# Fitting a minibinder to a mixed nonpolar and basic surface

A surface that mixes nonpolar side chains with positive charges poses a chemical problem: a binder must cover the greasy parts without burying the charges unpaired. The site here, on a 4Fe-4S Mo/W bis-MGD-type domain-containing protein from Bacillota, set leucines and prolines among arginines and a lysine. All structures and binding changes described below were computed predictions, not measurements.

Target sequence: MSVETKQLNCINCPLGCLLTVTLEDGKITKVTGNTCPRGEKYAHQELTDPQRMLTSTVRIEGGELPLLPVVSKTTLPKGKILDCAAALRSVEVKAPVHTGDVIVKDILGLGVDIVASRDMGKE

Starting minibinder, 69 residues: SSSLEKLRERIKAEMEKMAKEAGKKAGEAAAEEFDEFIDFAFKNNDDEELIQAAFDIFKEDVKRFIKKS

Backbone model:
Amino acid sequence: MSVETKQLNCINCPLGCLLTVTLEDGKITKVTGNTCPRGEKYAHQELTDPQRMLTSTVRIEGGELPLLPVVSKTTLPKGKILDCAAALRSVEVKAPVHTGDVIVKDILGLGVDIVASRDMGKE
Amino acid sequence: SSSLEKLRERIKAEMEKMAKEAGKKAGEAAAEEFDEFIDFAFKNNDDEELIQAAFDIFKEDVKRFIKKS
């Protein structure tokens, strides 16, 4: 049996409570420090299936710069982020692009579009 | 967080070194890409592992760009 303690700051309410999470054999058994019920839910989500934005670049032909920064439109499972980033390495687009333009639709079938995070004009 | 700030500074230093080694034309283009990368990565992400991974990918692409110019 292994017992671990981790600390997180809750982002679901303005208090920003410091949560203390106890894990036994990898399972959450106790969450303390929250002043509202959303703190416990946040701790479960963050420790079991963390969600992150994808940040990466793709090659852009004819742009002011050779690389276009891209971001996922919404969050993705953290465990899938590197696979998504790898898929982007084969992607090339042509300038111009505008912030929000879809660069890859439904990345890896995860239901999330990858979009340009800035404007990029022609060279 | 101070850990994110330390990561930001380390990335900036590495990017400056790469731009300096690239020569004038390629270094100036790379410097603009580095500035955009820093703002982009830290604005959209506070997970150090993912920022490092994004930087590793960006760094390899910049090296290829510098080599071609």

The binder met the target with its second and third helices and the loop between them. Each step made one or more replacements in the running best, initially the starting design, and was compared with it.

## The Ile81 patch and the Leu65–Leu67 stretch of the target

The predicted effect of L50Y on binding was strongly negative. Leu50, in the binder's third helix, had rested against target Arg52 and Ile81, whereas the tyrosine variant could not be placed with confidence. A rigid ring with a hydroxyl may have been too large or too polar for that space. Leucine stayed.

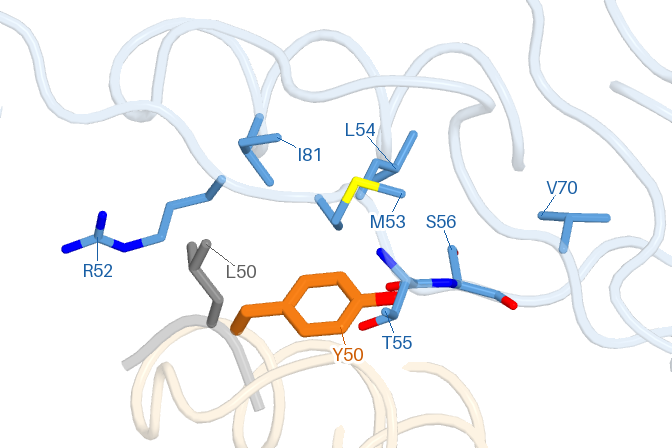
L50Y laid onto the earlier design's pose near target Arg52 and Ile81, with the old side chain gray, the new one orange and target residues blue. Dashes in these pictures mark polar contacts in a single prediction; the discussion ignores those that don't recur across predictions.

The next step, E33A, was flagged for lower predicted affinity. Glu33, in the binder's second helix, had lain along target Leu65, Pro66 and Leu67 and hydrogen-bonded to the Leu67 backbone. Alanine has neither that reach nor a polar tip, which could explain the loss. The variant had no reliable pose and was dropped.

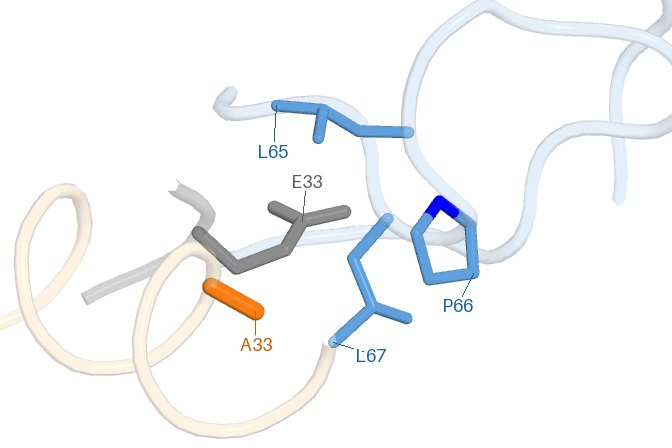
E33A beside target Leu65, Pro66 and Leu67.

The E32R replacement left predicted affinity about the same. At this second-helix position, glutamate and arginine both leaned on target Leu65. Tolerance of a reversed charge suggested that the contact relied on the methylene stem they share. Glu32 was retained.

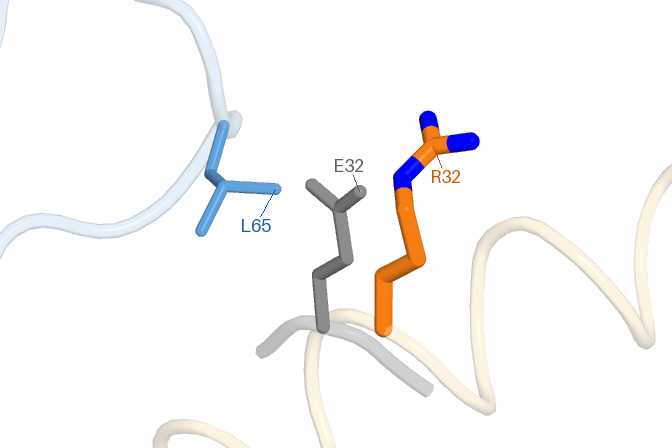
E32R next to target Leu65.

The computed effect of K6E + E33M + N45Y on binding was negative. Binder Lys6, in the first helix, had made no lasting target contact, Glu33 had covered target Leu65 through Leu67, and the binder's loop residue Asn45 had grazed target Met53 and Thr55. With no dependable pose and three simultaneous changes, this step could not assign blame. The set was discarded.

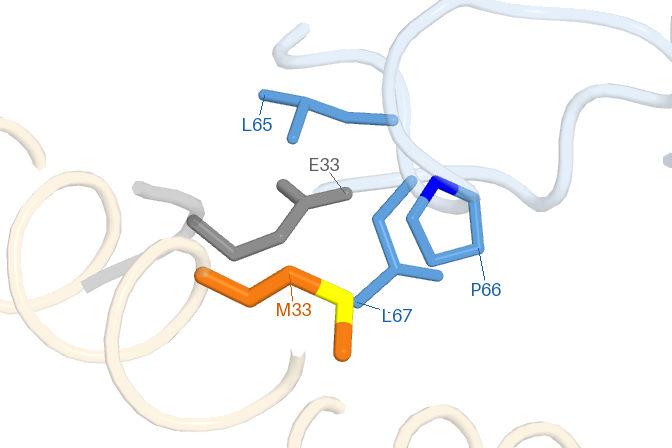
E33M with target Leu65, Pro66 and Leu67.

For F40V + E49I + F58Y, predicted affinity was sharply down. Phe40, in the binder's second helix, had spread over target Thr55, Ser56, Pro69, Val70, Val71 and Ser117. In the third helix, Glu49 had paired with target Lys78, and Phe58 had touched target Leu67. Reduced coverage, a lost charge or an added hydroxyl might each have hurt, but the complex was too uncertain to say. None was kept.

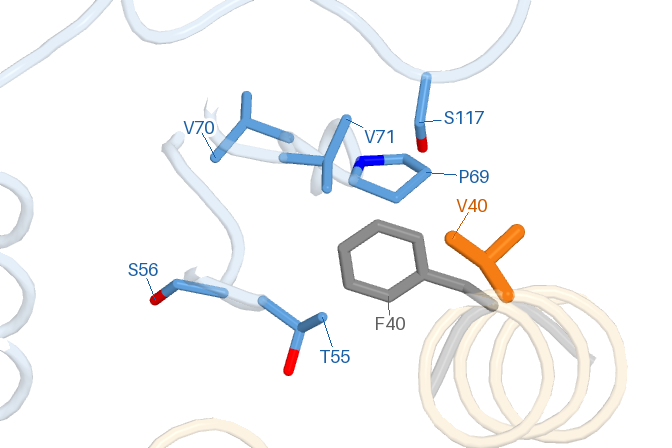
F40V laid onto the earlier pose among target Thr55, Ser56, Pro69 and Val71.

The E33D replacement was predicted to compromise affinity. Aspartate keeps glutamate's charge but is one methylene shorter. Although the variant lacked a trustworthy pose, this result and the alanine one suggested that binder position 33 needed length to reach along target Leu65, Pro66 and Leu67. The starting design remained the running best.

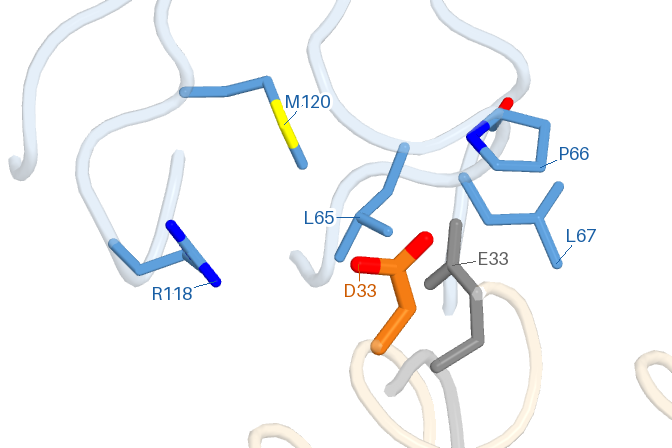
E33D superimposed on the earlier pose near target Leu65, Pro66, Leu67 and Arg118.

## The target's basic residues and neighboring nonpolar patches

K20E + L50Q + A53M had a negative effect on modelled binding. Binder Lys20, in the first helix, had no steady partner on the target, Leu50 had met target Arg52 and Ile81, and the third helix's Ala53 had just reached target Leu82. A polar amide in place of leucine was a plausible cause, but it was not tested alone and the new contacts were uncertain. The variant was set aside.

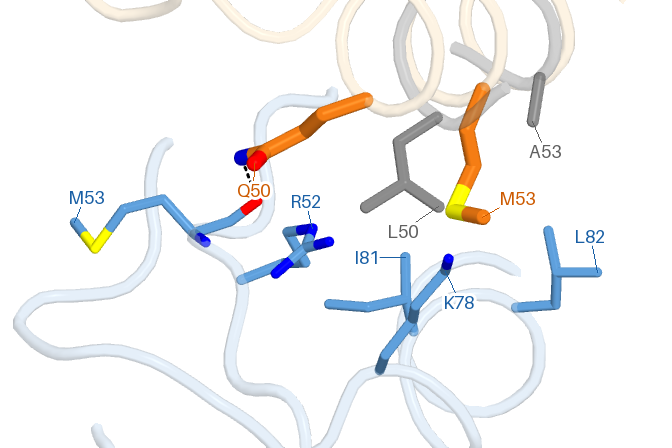
L50Q + A53M near target Arg52, Lys78, Ile81 and Leu82.

With K68Q, predicted affinity was essentially flat. Lys68, at the end of the binder's third helix, had sat near the like charge of target Arg59, which the neutral glutamine only brushed. Any repulsion there was probably minor, and lysine stayed.

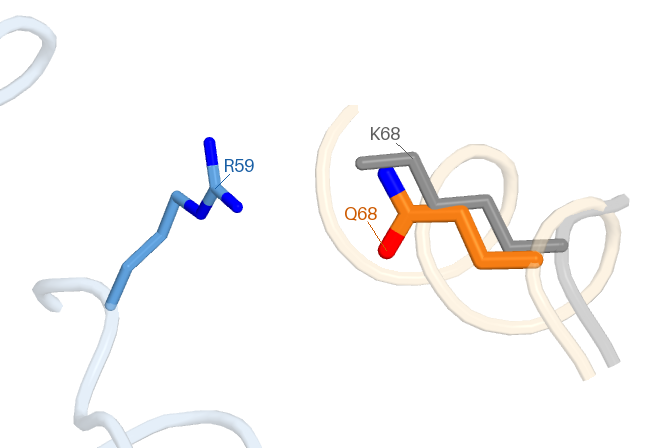
K68Q beside target Arg59.

The E36W + F40Y + D47Q replacements severely compromised predicted affinity. Glu36, in the binder's second helix, had formed a salt bridge with target Arg118, as had Asp47, in the binder's loop, with target Arg52 and Lys78. This step removed both acids and added a hydroxyl to the ring that had covered the target's strands. No convincing pose emerged, the effects could not be separated, and the running best stood.

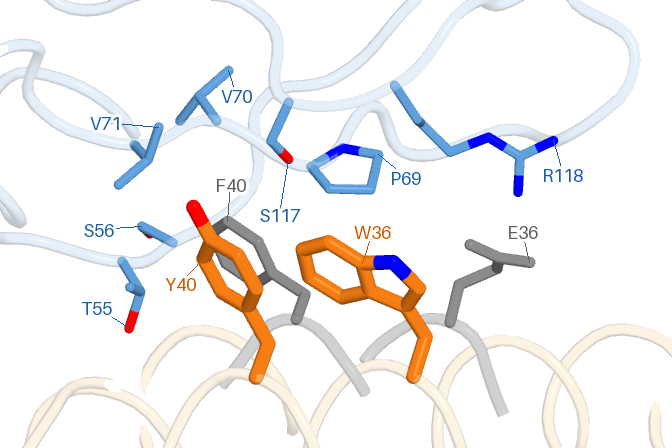
F40Y + E36W with target Thr55, Pro69, Val71 and Arg118.

The predicted effect of E33M alone on binding was positive. Methionine kept glutamate's packing against target Leu65, Pro66 and Leu67 while giving up the backbone hydrogen bond. A long, flexible, uncharged chain probably suited these nonpolar neighbors better than a carboxylate, which is costly to take out of water. E33M entered the running best, and the result hinted that its earlier companions, K6E and N45Y, had been involved in that step's loss.

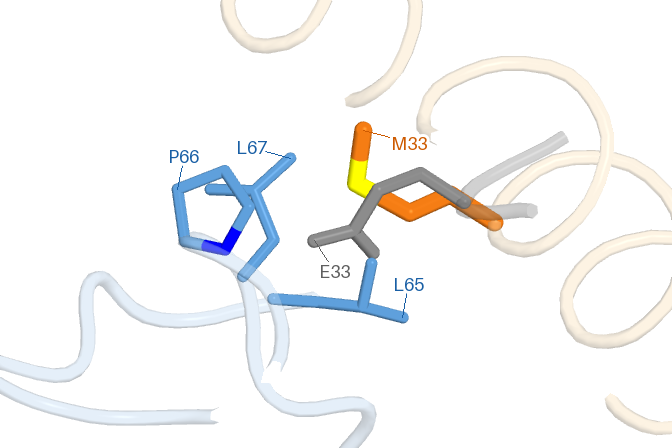
E33M against target Leu65, Pro66 and Leu67.

L50R was flagged for a steep fall in predicted affinity. In the running best, binder Leu50 nestled among target Arg52, Lys78 and Ile81. Arginine would bring a positive charge between those basic residues, and the variant could not be docked reliably. Together with the tyrosine result, this suggested a preference for a compact nonpolar side chain. Leu50 was kept.

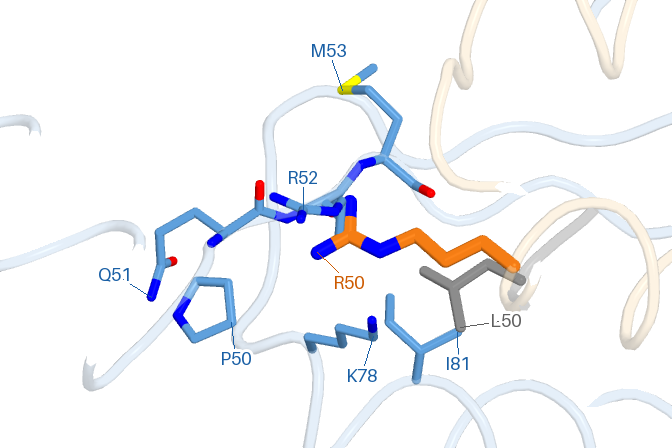
L50R laid onto the earlier pose near target Arg52, Lys78 and Ile81.

## The target's strands and the binder's connecting loop

N45Y + A53M + K63E was predicted to compromise affinity badly. Binder Asn45 by now hydrogen-bonded to the backbone of target Met53. In the binder's third helix, Ala53 skimmed target Leu82 and Lys63 had no consistent contact. Losing the hydrogen bond or adding bulk could have mattered, but the variant's placement was too doubtful to tell. It was not carried forward.

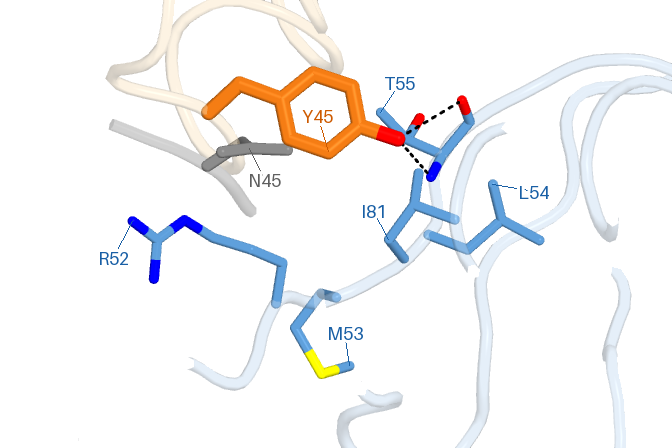
N45Y near target Arg52, Met53 and Thr55.

The effect of F40M on computed binding was positive. Binder Phe40 had contacted target Thr55, Ser56, Pro69, Val71 and Ser117, and methionine retained only Thr55, Ser56 and Pro69. A smaller footprint did not itself explain the gain, though a flexible thioether may have settled onto the strands more easily than a rigid ring. Met40 joined Met33 in the running best.

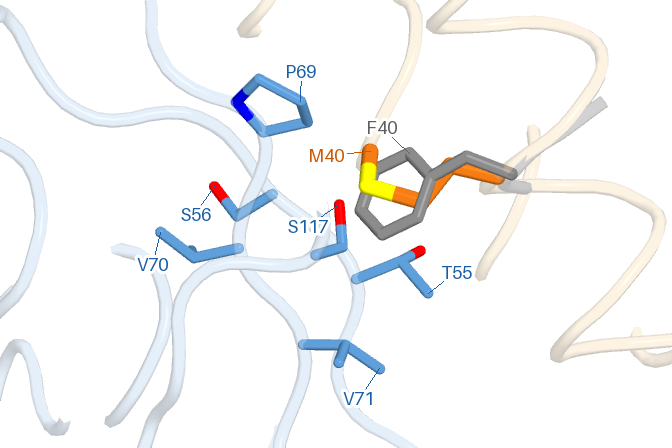
F40M over target Thr55, Ser56, Pro69, Val71 and Ser117.

For N45Y alone, predicted affinity was far down. The binder's tyrosine traded asparagine's hydrogen bond to the target Met53 backbone for one to the Thr55 backbone, and pressed against target Thr55 and Ile81.

Nearby binder contacts shifted too. Asp46 gained a salt bridge to target Arg52, while Asp47 and Leu50 stopped packing against that arginine and gained packing on target Lys78 and Leu82, respectively. Binder Glu49 lost its salt bridge to target Lys78. The ring's new contacts apparently did not repay the disturbance around the loop, which may also have affected the earlier combinations containing N45Y. Asn45 stayed.

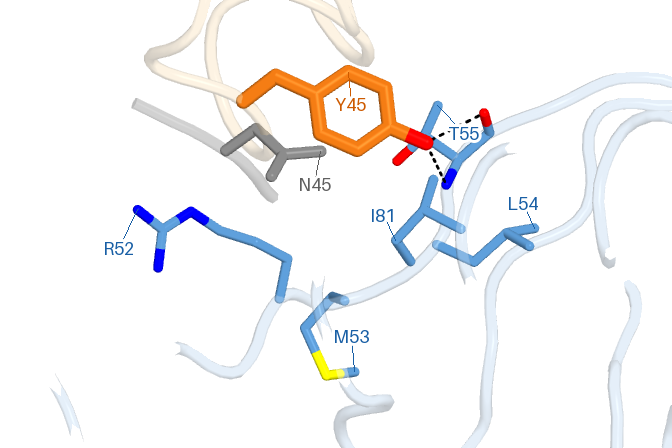
N45Y among target Arg52, Met53, Thr55 and Ile81.

The N45D + D47N + E49N replacements greatly weakened predicted binding. They neutralized binder Asp47, which had paired with target Arg52 and Lys78, and binder Glu49, another partner of that lysine. They also put an acid where binder Asn45 had bonded to the target Met53 backbone. Sizes changed little, so charge placement may have mattered, but no secure pose was available to confirm it. The running best was unchanged.

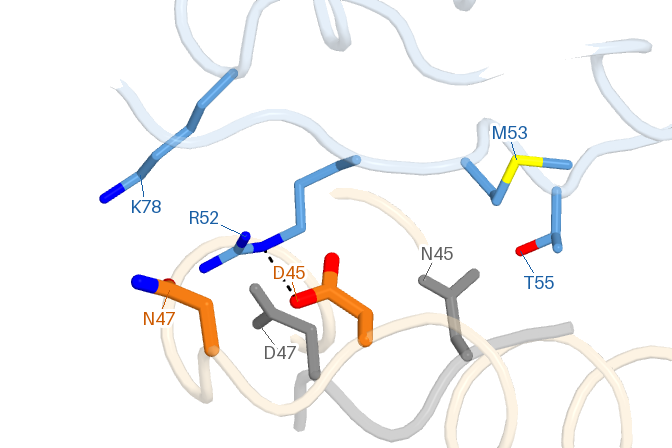
D47N + N45D near target Arg52, Met53, Thr55 and Lys78.

The modelled effect of M40E + L50R + K67R on binding was strongly negative. Charges replaced binder Met40, which had lain on target Thr55, Ser56 and Pro69, and binder Leu50, which had adjoined target Arg52, Lys78 and Ile81. Lys67, late in the binder's third helix, had no regular contact. L50R had already fared poorly alone, so this uncertain complex said little about the other replacements. All were dropped.

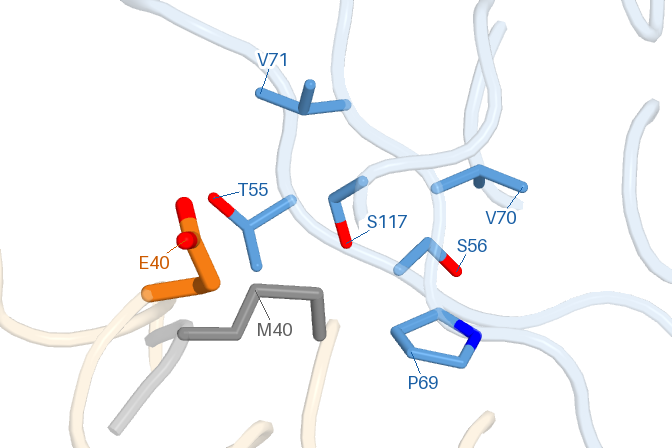
M40E with target Thr55, Ser56 and Pro69.

## The target's Arg89 helix and the wider binding face

I57G was flagged for higher predicted affinity. Ile57, in the binder's third helix, had pressed on target Arg89, whereas glycine made only glancing contact with target Thr57 and Arg89. Elsewhere, binder Phe37 and Ala41 gained packing on target Thr55, and binder Asn44 exchanged packing on that threonine for a hydrogen bond. Packing was lost between binder Glu36 and target Arg118, and between binder Asp47 and target Arg52.

Glycine usually destabilizes a helix, but removing a branched side chain may have let the binder settle more favorably on the strands. Gly57 was carried forward.

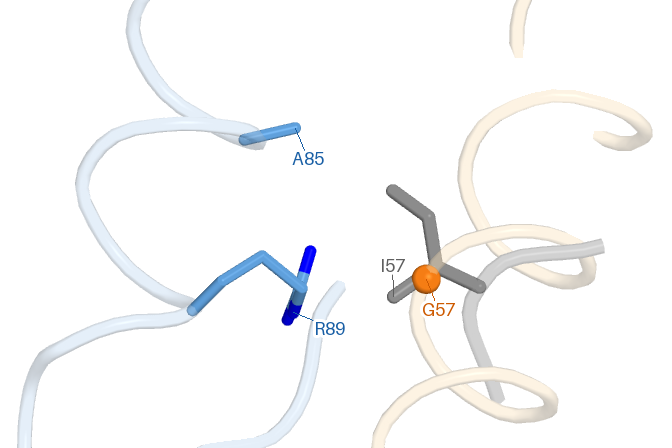
I57G beside target Ala85 and Arg89.

The M33Q + D47Y + R64E replacements boosted predicted affinity. Binder Gln33 kept methionine's packing along target Leu65, Pro66 and Leu67 and restored the hydrogen bond to the Leu67 backbone, this time without a charge. Binder Tyr47 gave up aspartate's salt bridges to target Arg52 and Lys78 and lay against Lys78 and Ile81. Binder Arg64, in the third helix, had bonded to the target Arg89 backbone but sat near the positive target Arg59; Glu64 made no persistent contact.

Meanwhile, binder Phe37 withdrew from target Thr55, Ser56 and Thr57, binder Met40 gained packing on the latter two, and binder Glu36 reached target Pro69. Each replacement had a plausible benefit, but none could be credited alone. All three entered the running best.

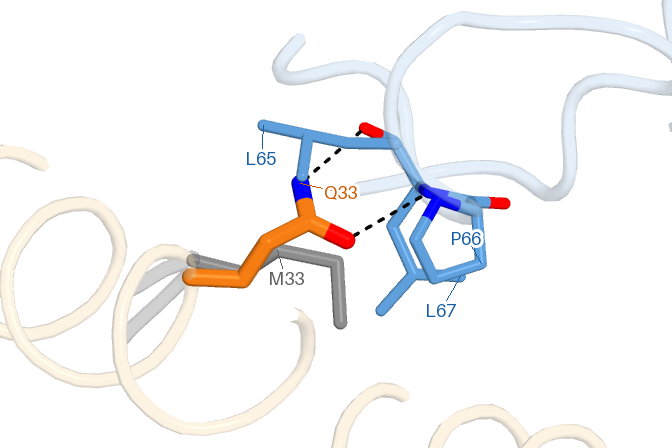
M33Q along target Leu65, Pro66 and Leu67.

The predicted effect of Q33Y + N45R + D61F on binding was heavily negative. A bulky ring replaced binder Gln33, which had bonded to the target Leu67 backbone, and a positive charge replaced binder Asn45, which had lightly touched target Thr55. Asp61, in the binder's third helix, had contacted target Leu67 and formed salt bridges with target Arg59 and Arg89, bridges that phenylalanine cannot make. Any of these changes could have contributed. The variant had no credible pose and was not kept.

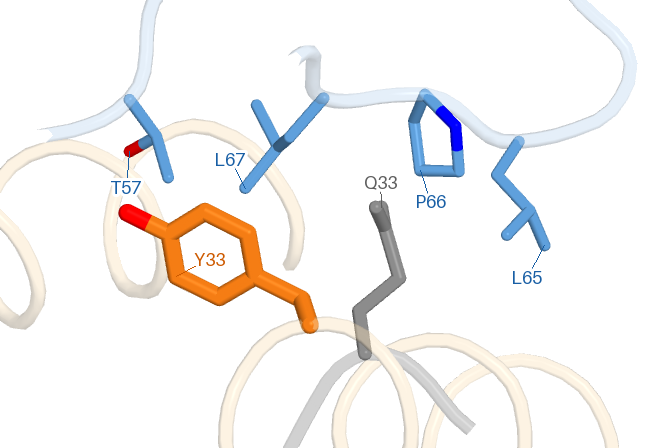
Q33Y laid onto the earlier pose near target Thr57, Leu65, Pro66 and Leu67.

## The whole interface

The best design overall came from the M33Q + D47Y + R64E step and differed from the start by E33Q + F40M + D47Y + I57G + R64E. It ranked far above the start in predicted binding, and its interface was modelled with confidence.

Final sequence: SSSLEKLRERIKAEMEKMAKEAGKKAGEAAAEQFDEFIDMAFKNNDYEELIQAAFDGFKEDVKEFIKKS

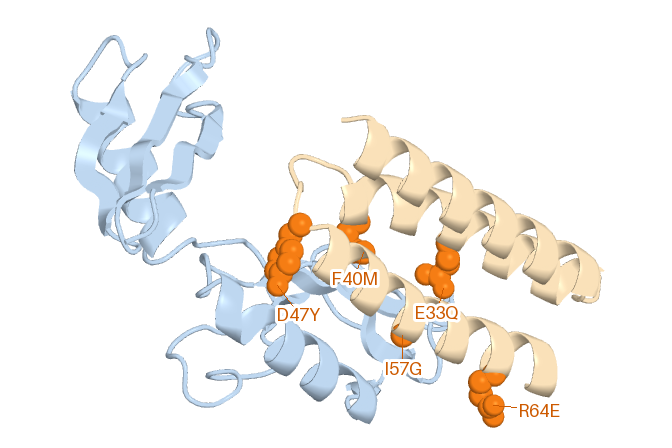
The whole final complex, with the target pale blue, the binder pale orange and side chains that differ from the start as orange spheres.

The predictions favored long, flexible, uncharged side chains at two positions in the binder's second helix. At position 33, against target Leu65 through Leu67, that meant methionine or, as part of a combination, glutamine. At position 40, over target Thr55 through Thr57 and Pro69, it meant methionine. In the third helix, they favored leucine at 50 beside target Ile81 and glycine at 57, where the backbone ultimately hydrogen-bonded to target Arg89.

Around this center, the best model placed binder Tyr47 on target Lys78 and Ile81, and binder Phe58 and Phe65 on target Leu67 and Pro66, respectively. Binder acids met the target's arginines: Glu36 with Arg118, Asp46 with Arg52, Glu60 with Arg89, and Asp61 with Arg59 and Arg89. None of these rings or acids was tested alone, and the charge changes at binder positions 32 and 68 made little difference.

The predictions argued against shortening binder position 33, putting a bulky polar or positive side chain at 50, or replacing Asn45 with tyrosine. Overall, they favored an uncharged center of well-fitted side chains, bordered by acids facing the target's positive rim.